# Minibinder variants against NifU

The binder covered a largely helical surface of the bacterial nitrogen fixation protein NifU. The site ran along the target's N-terminal helix, crossed a neighbouring patch of loop and helix, and reached a group of basic and polar residues near the C-terminus.

Target sequence: MPSLDSMMMRQIIMDHYESPRNHGLVDDDNYKFVNMDSETCIDDIDIQALVEDGIIKDIRFDGEACAICTASTSIMTELLIGKTIDEAKVIIENYYNMIYEKDYDPEILEEAIAFMNTHKQANRIKCATLGWTGIKQILEQE

Starting binder sequence: HHLSSAERERILRALRRAARARYNAIMDRVEEESEDPDSEETEDLMDDIFYKFLDVLDEIMRAYLQ

Co-folded model of the target and the binder:
């Protein structure tokens, strides 16, 4: 349910852009790694995840990214750290459903609902999903 | 001639502050002049302005992060 004020959604995006969480890569061979780039915008980000016993222990990212890519990836890291792989896959599916205007559960998306109106800016959909696609690829390696 | 880290940070803060002030002023005017600030039309306009502001911040960051 989109009870979130449009002003609050814009504030969430600004907060995560200006203060990205889990930003900065770790030099640890136990992390799985993916590089994600986009031909439709200049984003080129690296994403790492540490998964132990089926639980996502840490997610890190770094690289060149626009504000939407940075904020959406920052939110993704906060939402998925601590989740099992199965829980994360459900959250990722709901995020994609929200972006592509399908049915979704806003309660499990928490701050990620800030991107609910991204479809009105079609050229930004790739930026809003790049980090989410990256973590999805890492979890598929598990 | 390369800018020092301190010079770069000072320039970035000044540019971001100026951009934010302009963005806030524009958003205040839209809200004050709108007959229905909660309408879809007003919210779409505010979103459009917000995304343009993000583009400005991205340009500032890109100019000074290299």
């Amino acid at each position: 349910m989109p009870s979130l004020d449009s002003m609050m959604m814009r504030q969430i995006i600004m907060d995560h852009y200006e203060s990205p969480r889990n930003h900065g890569l770790v030099d640890d061979d136990n992390y799985k790694f993916v590089n994600m780039d986009s031909e439709t915008c200049i984003d080129d980000i690296d994403i790492q995840a540490l998964v132990e016993d089926g639980i996502i222990k840490d997610i890190r990212f770094d690289g060149e990214a626009c504000a939407i890519c940075t904020a959406s990836t920052s939110i993704m890291t906060e939402l998925l750290i601590g989740k099992t792989i199965d829980e994360a896959k459900v959250i990722i599916e709901n995020y994609y459903n929200m972006i592509y205007e399908k049915d979704y559960d806003p309660e499990i998306l928490e701050e990620a609902i800030a991107f609910m109106n991204t479809h009105k800016q079609a050229n930004r959909i790739k930026c809003a999903t790049l980090g989410w696609t990256g973590i999805k690829q890492i979890l598929e390696q598990e | 001639h390369h800018l020092s880290s301190a010079e770069r940070e000072r320039i970035l803060r000044a540019l971001r502050r100026a951009a934010r002030a302009r963005y806030n002023a524009i958003m205040d005017r839209v809200e004050e002049e709108s007959e229905d600030p909660d309408s879809e039309e007003t919210e779409d306009l505010m979103d459009d302005i917000f995304y343009k502001f993000l583009d400005v911040l991205d340009e500032i960051m890109r100019a000074y992060l290299q």

The 66-residue binder met this surface mainly through its second helix. Each round applied mutations to the running best, initially the starting design, and they were kept only if the variant ranked higher. All structures and binding effects described here were predicted by computation, and none was measured.

## Round 1: E40Y and D44S

Binder residues Glu40 and Asp44, in helix 2, both formed salt bridges with target Lys120. Together, E40Y and D44S left predicted binding neither stronger nor weaker. Neither new residue held a steady contact, while binder Met61 settled against target Ile42 and Ala65. The bridges may have been dispensable, or the new packing may have offset their loss.

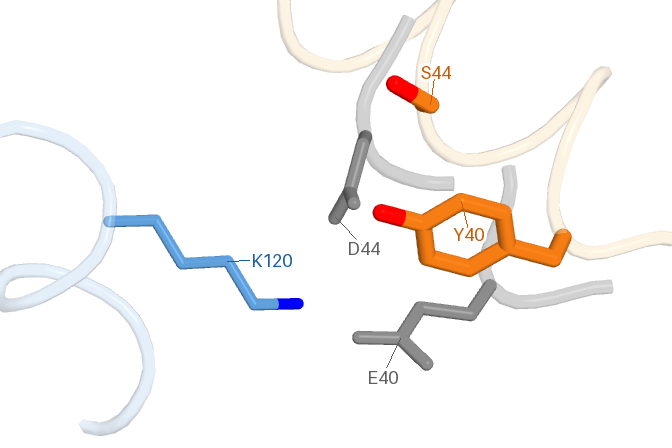
E40Y and D44S beside target Lys120, with old side chains in gray, new ones in orange and target residues in blue. Throughout, dashed lines are the polar contacts of just the one model drawn; some don't hold up in repeat predictions, and the text doesn't count them.

## Round 2: D58N and R62Q

Further along helix 2, Asp58 lay against target Cys66 and Ala67 and hydrogen-bonded to Tyr17 and the Ala67 backbone. Binder Arg62 touched target Ile42 and paired with Glu64. Following D58N and R62Q, the binder was expected to bind about as tightly as before. Asn58 retained the Cys66 contact and backbone bond, and Gln62 still touched Ile42, suggesting that neither charge was essential.

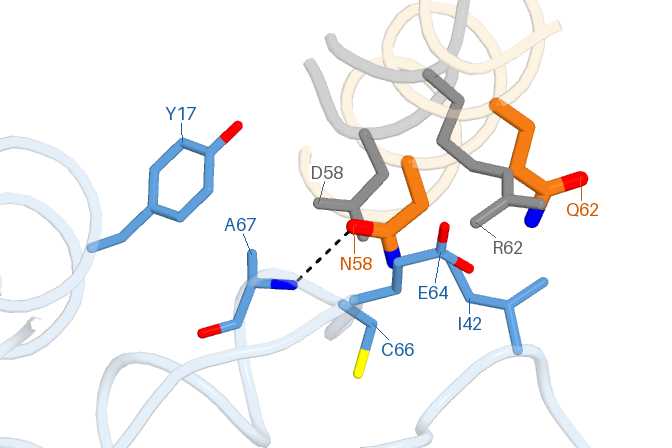
D58N and R62Q with target Tyr17, Ile42, Glu64, Cys66 and Ala67.

## Round 3: D44L and R62K

These mutations replaced the binder's Asp44 and Arg62, the salt-bridge partners of target Lys120 and Glu64. Modelled target engagement was comparable to that of the running best. Leu44 found no lasting contact and Lys62 kept only the packing against Ile42, so both bridges probably contributed little.

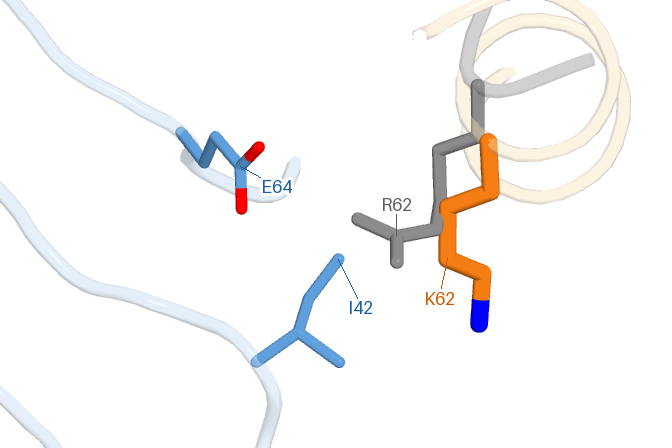
R62K with target Ile42 and Glu64.

## Round 4: R17K

Binder Arg17, in helix 1, had no stable contact with the target. R17K made predicted binding essentially no different. Lysine also stayed unengaged, as might be expected of a swap that preserved charge away from the interface. The starting design remained the running best.

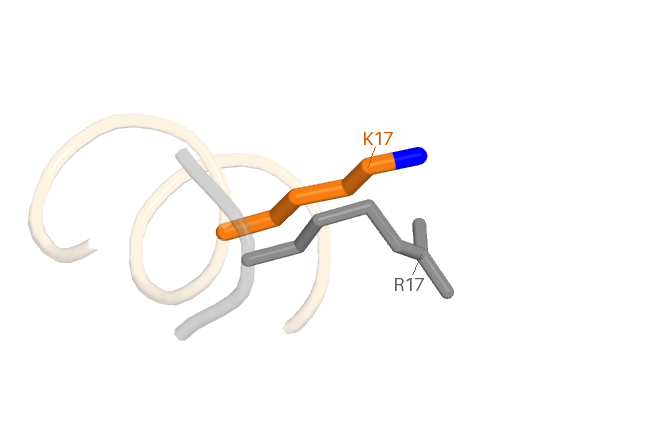
R17K, with no target residue near enough to be drawn.

## Round 5: E43L

Glu43, in binder helix 2, only grazed target Ser6 and Arg10. With E43L, the computed interface was better, and this variant became the running best. Leu43 rested against target Pro2 and Ser3, while binder Asp38 gained contact with Pro2 and a hydrogen bond to the Ser3 backbone. A nonpolar side chain probably helped seat the target's N-terminus against the binder.

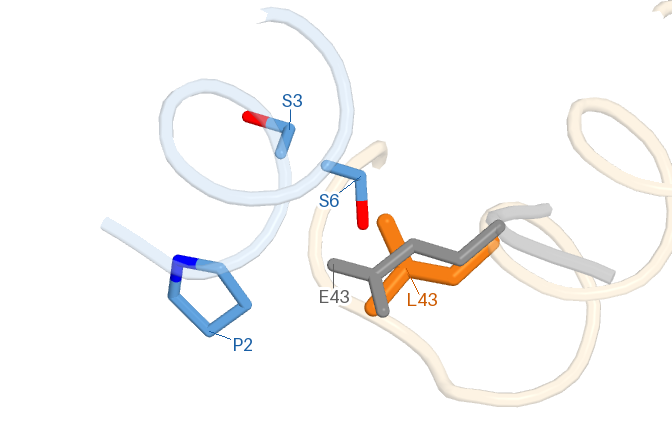
E43L with target Pro2, Ser3 and Ser6.

## Round 6: D38Y

Asp38, in the binder's loop, now touched target Pro2 and hydrogen-bonded to the backbone and side chain of Ser3. The D38Y variant was predicted to lose affinity. Tyr38 leaned on Ser3 without those bonds, suggesting that a compact acceptor suited the start of the target helix better than a bulky ring.

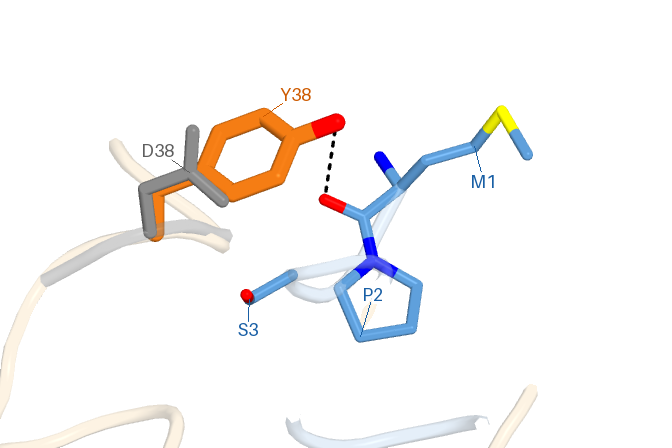
D38Y with target Met1, Pro2 and Ser3.

## Round 7: L57F

In the running best, Leu57 of helix 2 lay against target Tyr17. L57F rendered the binder less potent in predicted binding. Phe57 reached both Met14 and Tyr17 on the target, but binder Phe53 lost its hold on Met14. The larger ring may have crowded its neighbour one helical turn away.

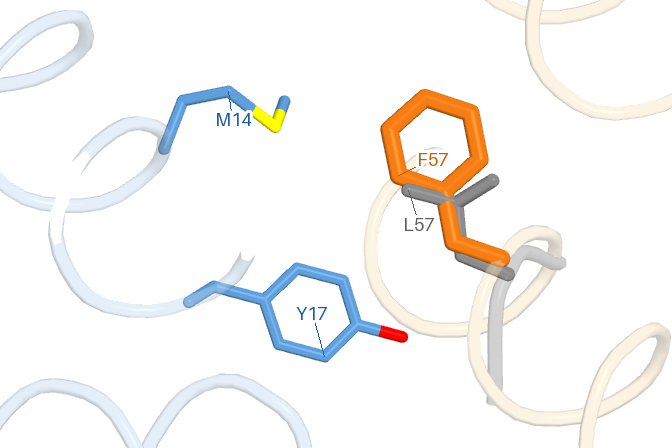
L57F with target Met14 and Tyr17.

## Round 8: M61D

Met61, near the end of binder helix 2, made only glancing contact with target Ala65. Following M61D, the binder was expected to bind more tightly, and the mutation joined E43L in the running best. Asp61 hydrogen-bonded to target Tyr17. The gain plausibly came from replacing a loosely engaged side chain with a good acceptor for the tyrosine hydroxyl.

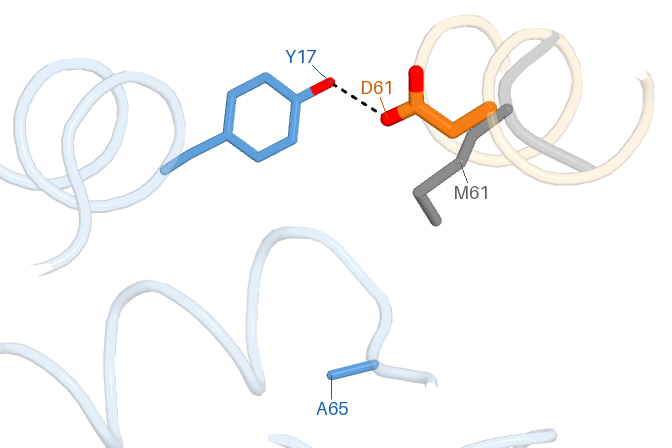
M61D with target Tyr17 and Ala65.

## Round 9: F50I

Phe50, midway along binder helix 2, nestled against target Arg10, Ile13 and Met14. With F50I, modelled engagement was greatly reduced. The binder could not be placed reliably, so its new contacts were unknown. Isoleucine is hydrophobic too, but its shorter, branched shape probably could not fill the ring's space.

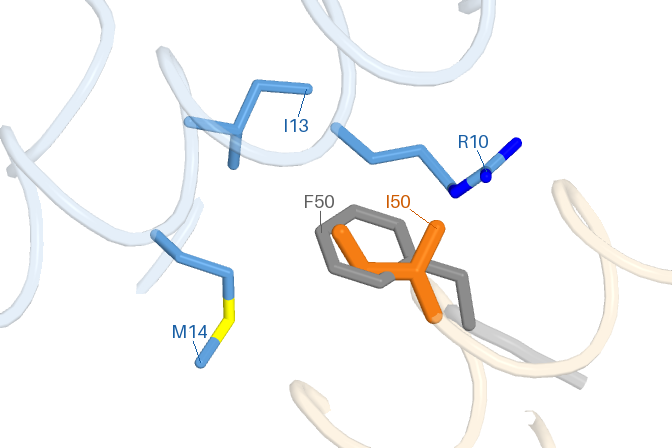
F50I with target Arg10, Ile13 and Met14.

## Round 10: F50D

F50D put a carboxylate in place of the same ring, beside target Arg10, Ile13 and Met14. It made predicted binding far weaker. Again no dependable bound arrangement emerged. Any attraction to Arg10 presumably could not repay the lost packing and the cost of placing a charge against nonpolar side chains.

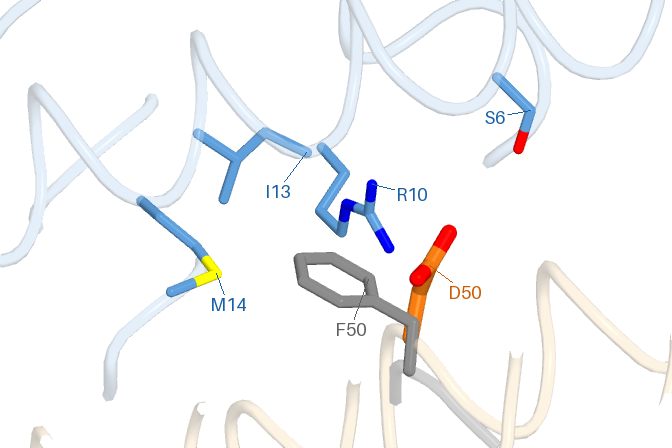
F50D with target Ser6, Arg10, Ile13 and Met14.

## Round 11: L12A and R16K

In binder helix 1, Leu12 had no persistent target contact and Arg16 just brushed target Tyr17. With L12A and R16K, the computed interface surpassed that of the running best, and both were carried forward. Ala12 remained out of contact, whereas Lys16 hydrogen-bonded to Tyr17. That bond offered a possible explanation, although this round did not separate the two mutations.

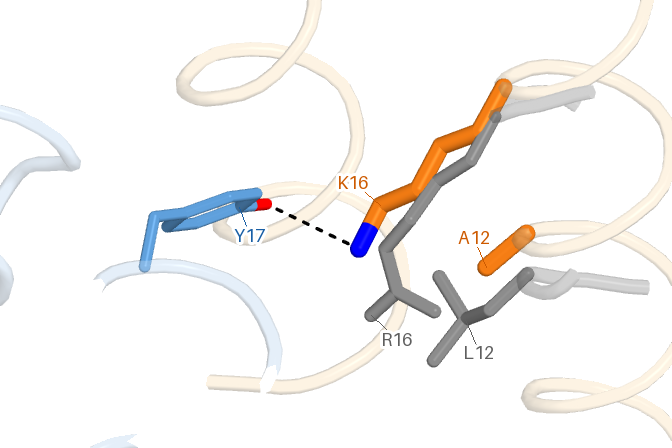
R16K and L12A with target Tyr17.

## Round 12: D48P and L57F

In binder helix 2, Asp48 skimmed target Gln121, and Leu57 now contacted target Met14 and Tyr17. The variant with D48P and L57F was predicted to lose much of its affinity. Both positions kept their contacts, but binder Asp38 and Leu43 parted from target Pro2, and Asp38 lost its bond to the Ser3 side chain. Proline may have distorted the helix, adding to the penalty seen earlier for L57F alone.

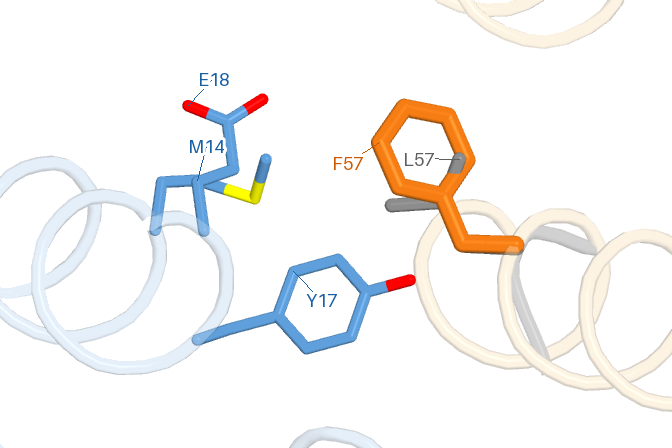
L57F with target Met14, Tyr17 and Glu18.

## Round 13: D58L

Binder Asp58 sat against target Cys66 and accepted a hydrogen bond from the Ala67 backbone. D58L rendered the binder far less potent in modelled binding. Leu58 touched target Ile42 and Cys66 but could not form that bond. Since asparagine had preserved it and been tolerated in round 2, the hydrogen bond seemed to matter more than the charge.

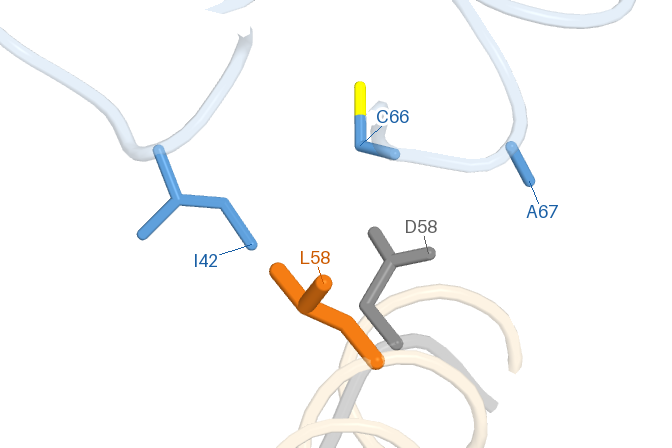
D58L with target Ile42, Cys66 and Ala67.

## Round 14: K16Y

Lys16, in binder helix 1, was hydrogen-bonded to target Tyr17. Following K16Y, the binder was expected to bind less tightly. Tyr16 scarcely reached that tyrosine, and binder Met27 came away from target Arg10. This supported a role for the lysine's bond, though the lost packing could also have contributed.

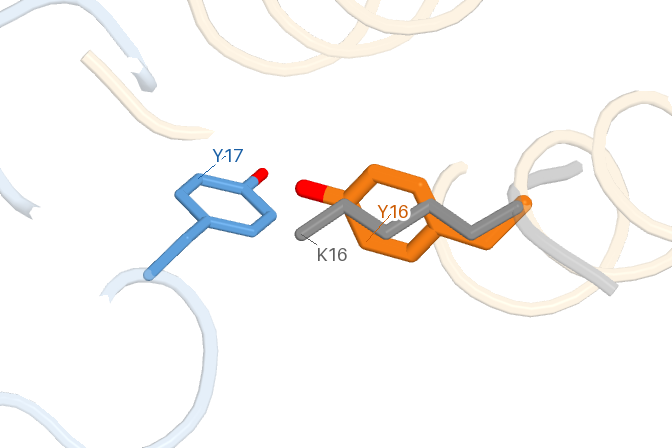
K16Y with target Tyr17.

## Round 15: F53L

Phe53, in binder helix 2, rested on target Met14. With F53L, predicted engagement was comparable to that of the running best, which stayed unchanged. Leu53 made only marginal contact with Met14, and binder Glu40 lost its bridge to target Lys120. This ring appeared dispensable, perhaps because binder Phe50 and Leu57 also covered Met14.

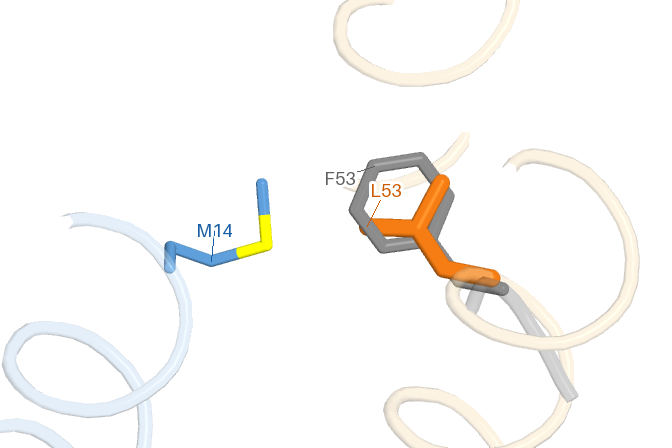
F53L with target Met14.

## Round 16: F50Q and R62W

Binder Phe50 contacted target Arg10, Ile13 and Met14, while binder Arg62 lay on target Ile42. Together, F50Q and R62W made computed binding much weaker. Gln50 touched Arg10 and bonded to its backbone but left Ile13 and Met14, and Trp62 hardly met Ile42. Binder Met46 gained contact with Arg10, while binder Leu57 lost Met14. Lost nonpolar packing would fit the other Phe50 results, but R62W may have shared the blame.

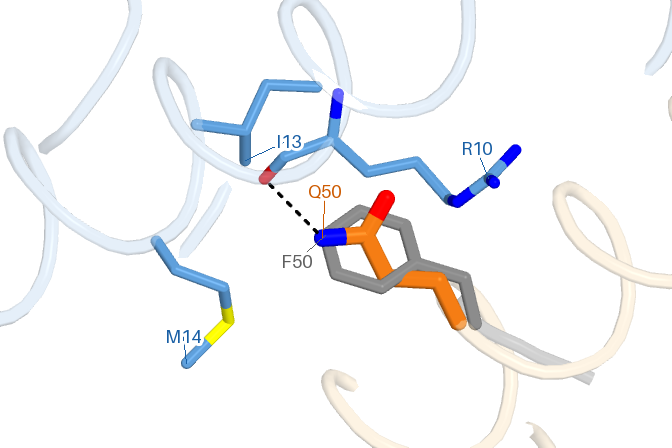
F50Q with target Arg10, Ile13 and Met14.

## Round 17: Y51D

Tyr51, in binder helix 2, lay across target Ile68, Gln121 and Arg124. With Y51D, the predicted interface about equalled that of the running best, so tyrosine was retained. Asp51 still touched Gln121 and engaged Arg124 through a salt bridge and a backbone hydrogen bond. Binder Asp58 also paired with Arg124, while binder Glu40 and Leu54 lost target Lys120 and Ala67, respectively. The polar gains may have balanced the losses.

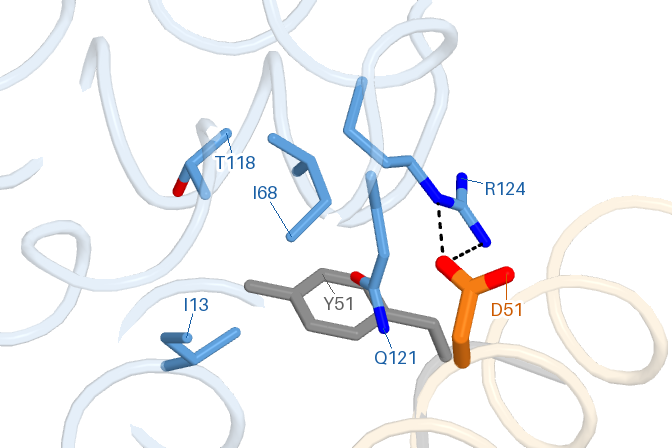
Y51D with target Ile13, Ile68, Thr118, Gln121 and Arg124.

## The design with L12A, R16K, E43L and M61D

The best design overall came from round 11, and its predicted binding was far better than that of the start, with a confidently modelled interface.

Final sequence: HHLSSAERERIARALKRAARARYNAIMDRVEEESEDPDSEETLDLMDDIFYKFLDVLDEIDRAYLQ

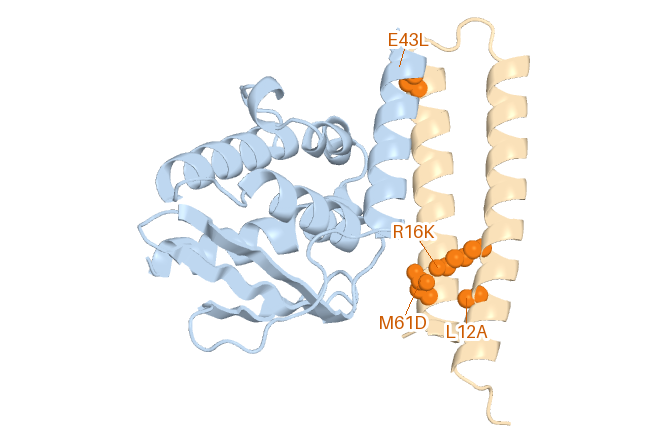
The whole final complex, with the target in pale blue, the binder in pale orange and side chains that differ from the start as orange spheres.

## What this target wanted from a binder

Above all, the predictions favored phenylalanine at binder position 50, against target Arg10, Ile13 and Met14, and a small hydrogen-bond acceptor at 58, facing the target's Ala67 backbone. At the target's N-terminus, they favored binder Leu43 for packing and Asp38 for hydrogen bonding. Target Tyr17 was best served by the binder's polar Asp61 and Lys16 (the latter introduced with Ala12), with Leu57 packed alongside.

The models tolerated the loss of salt bridges from binder positions 40, 44 and 62, as well as lysine at 17, aspartate at 51 and leucine at 53. They argued against replacing Phe50, against leucine at 58, against aromatic rings at 16, 38 or 57, and probably against proline within helix 2.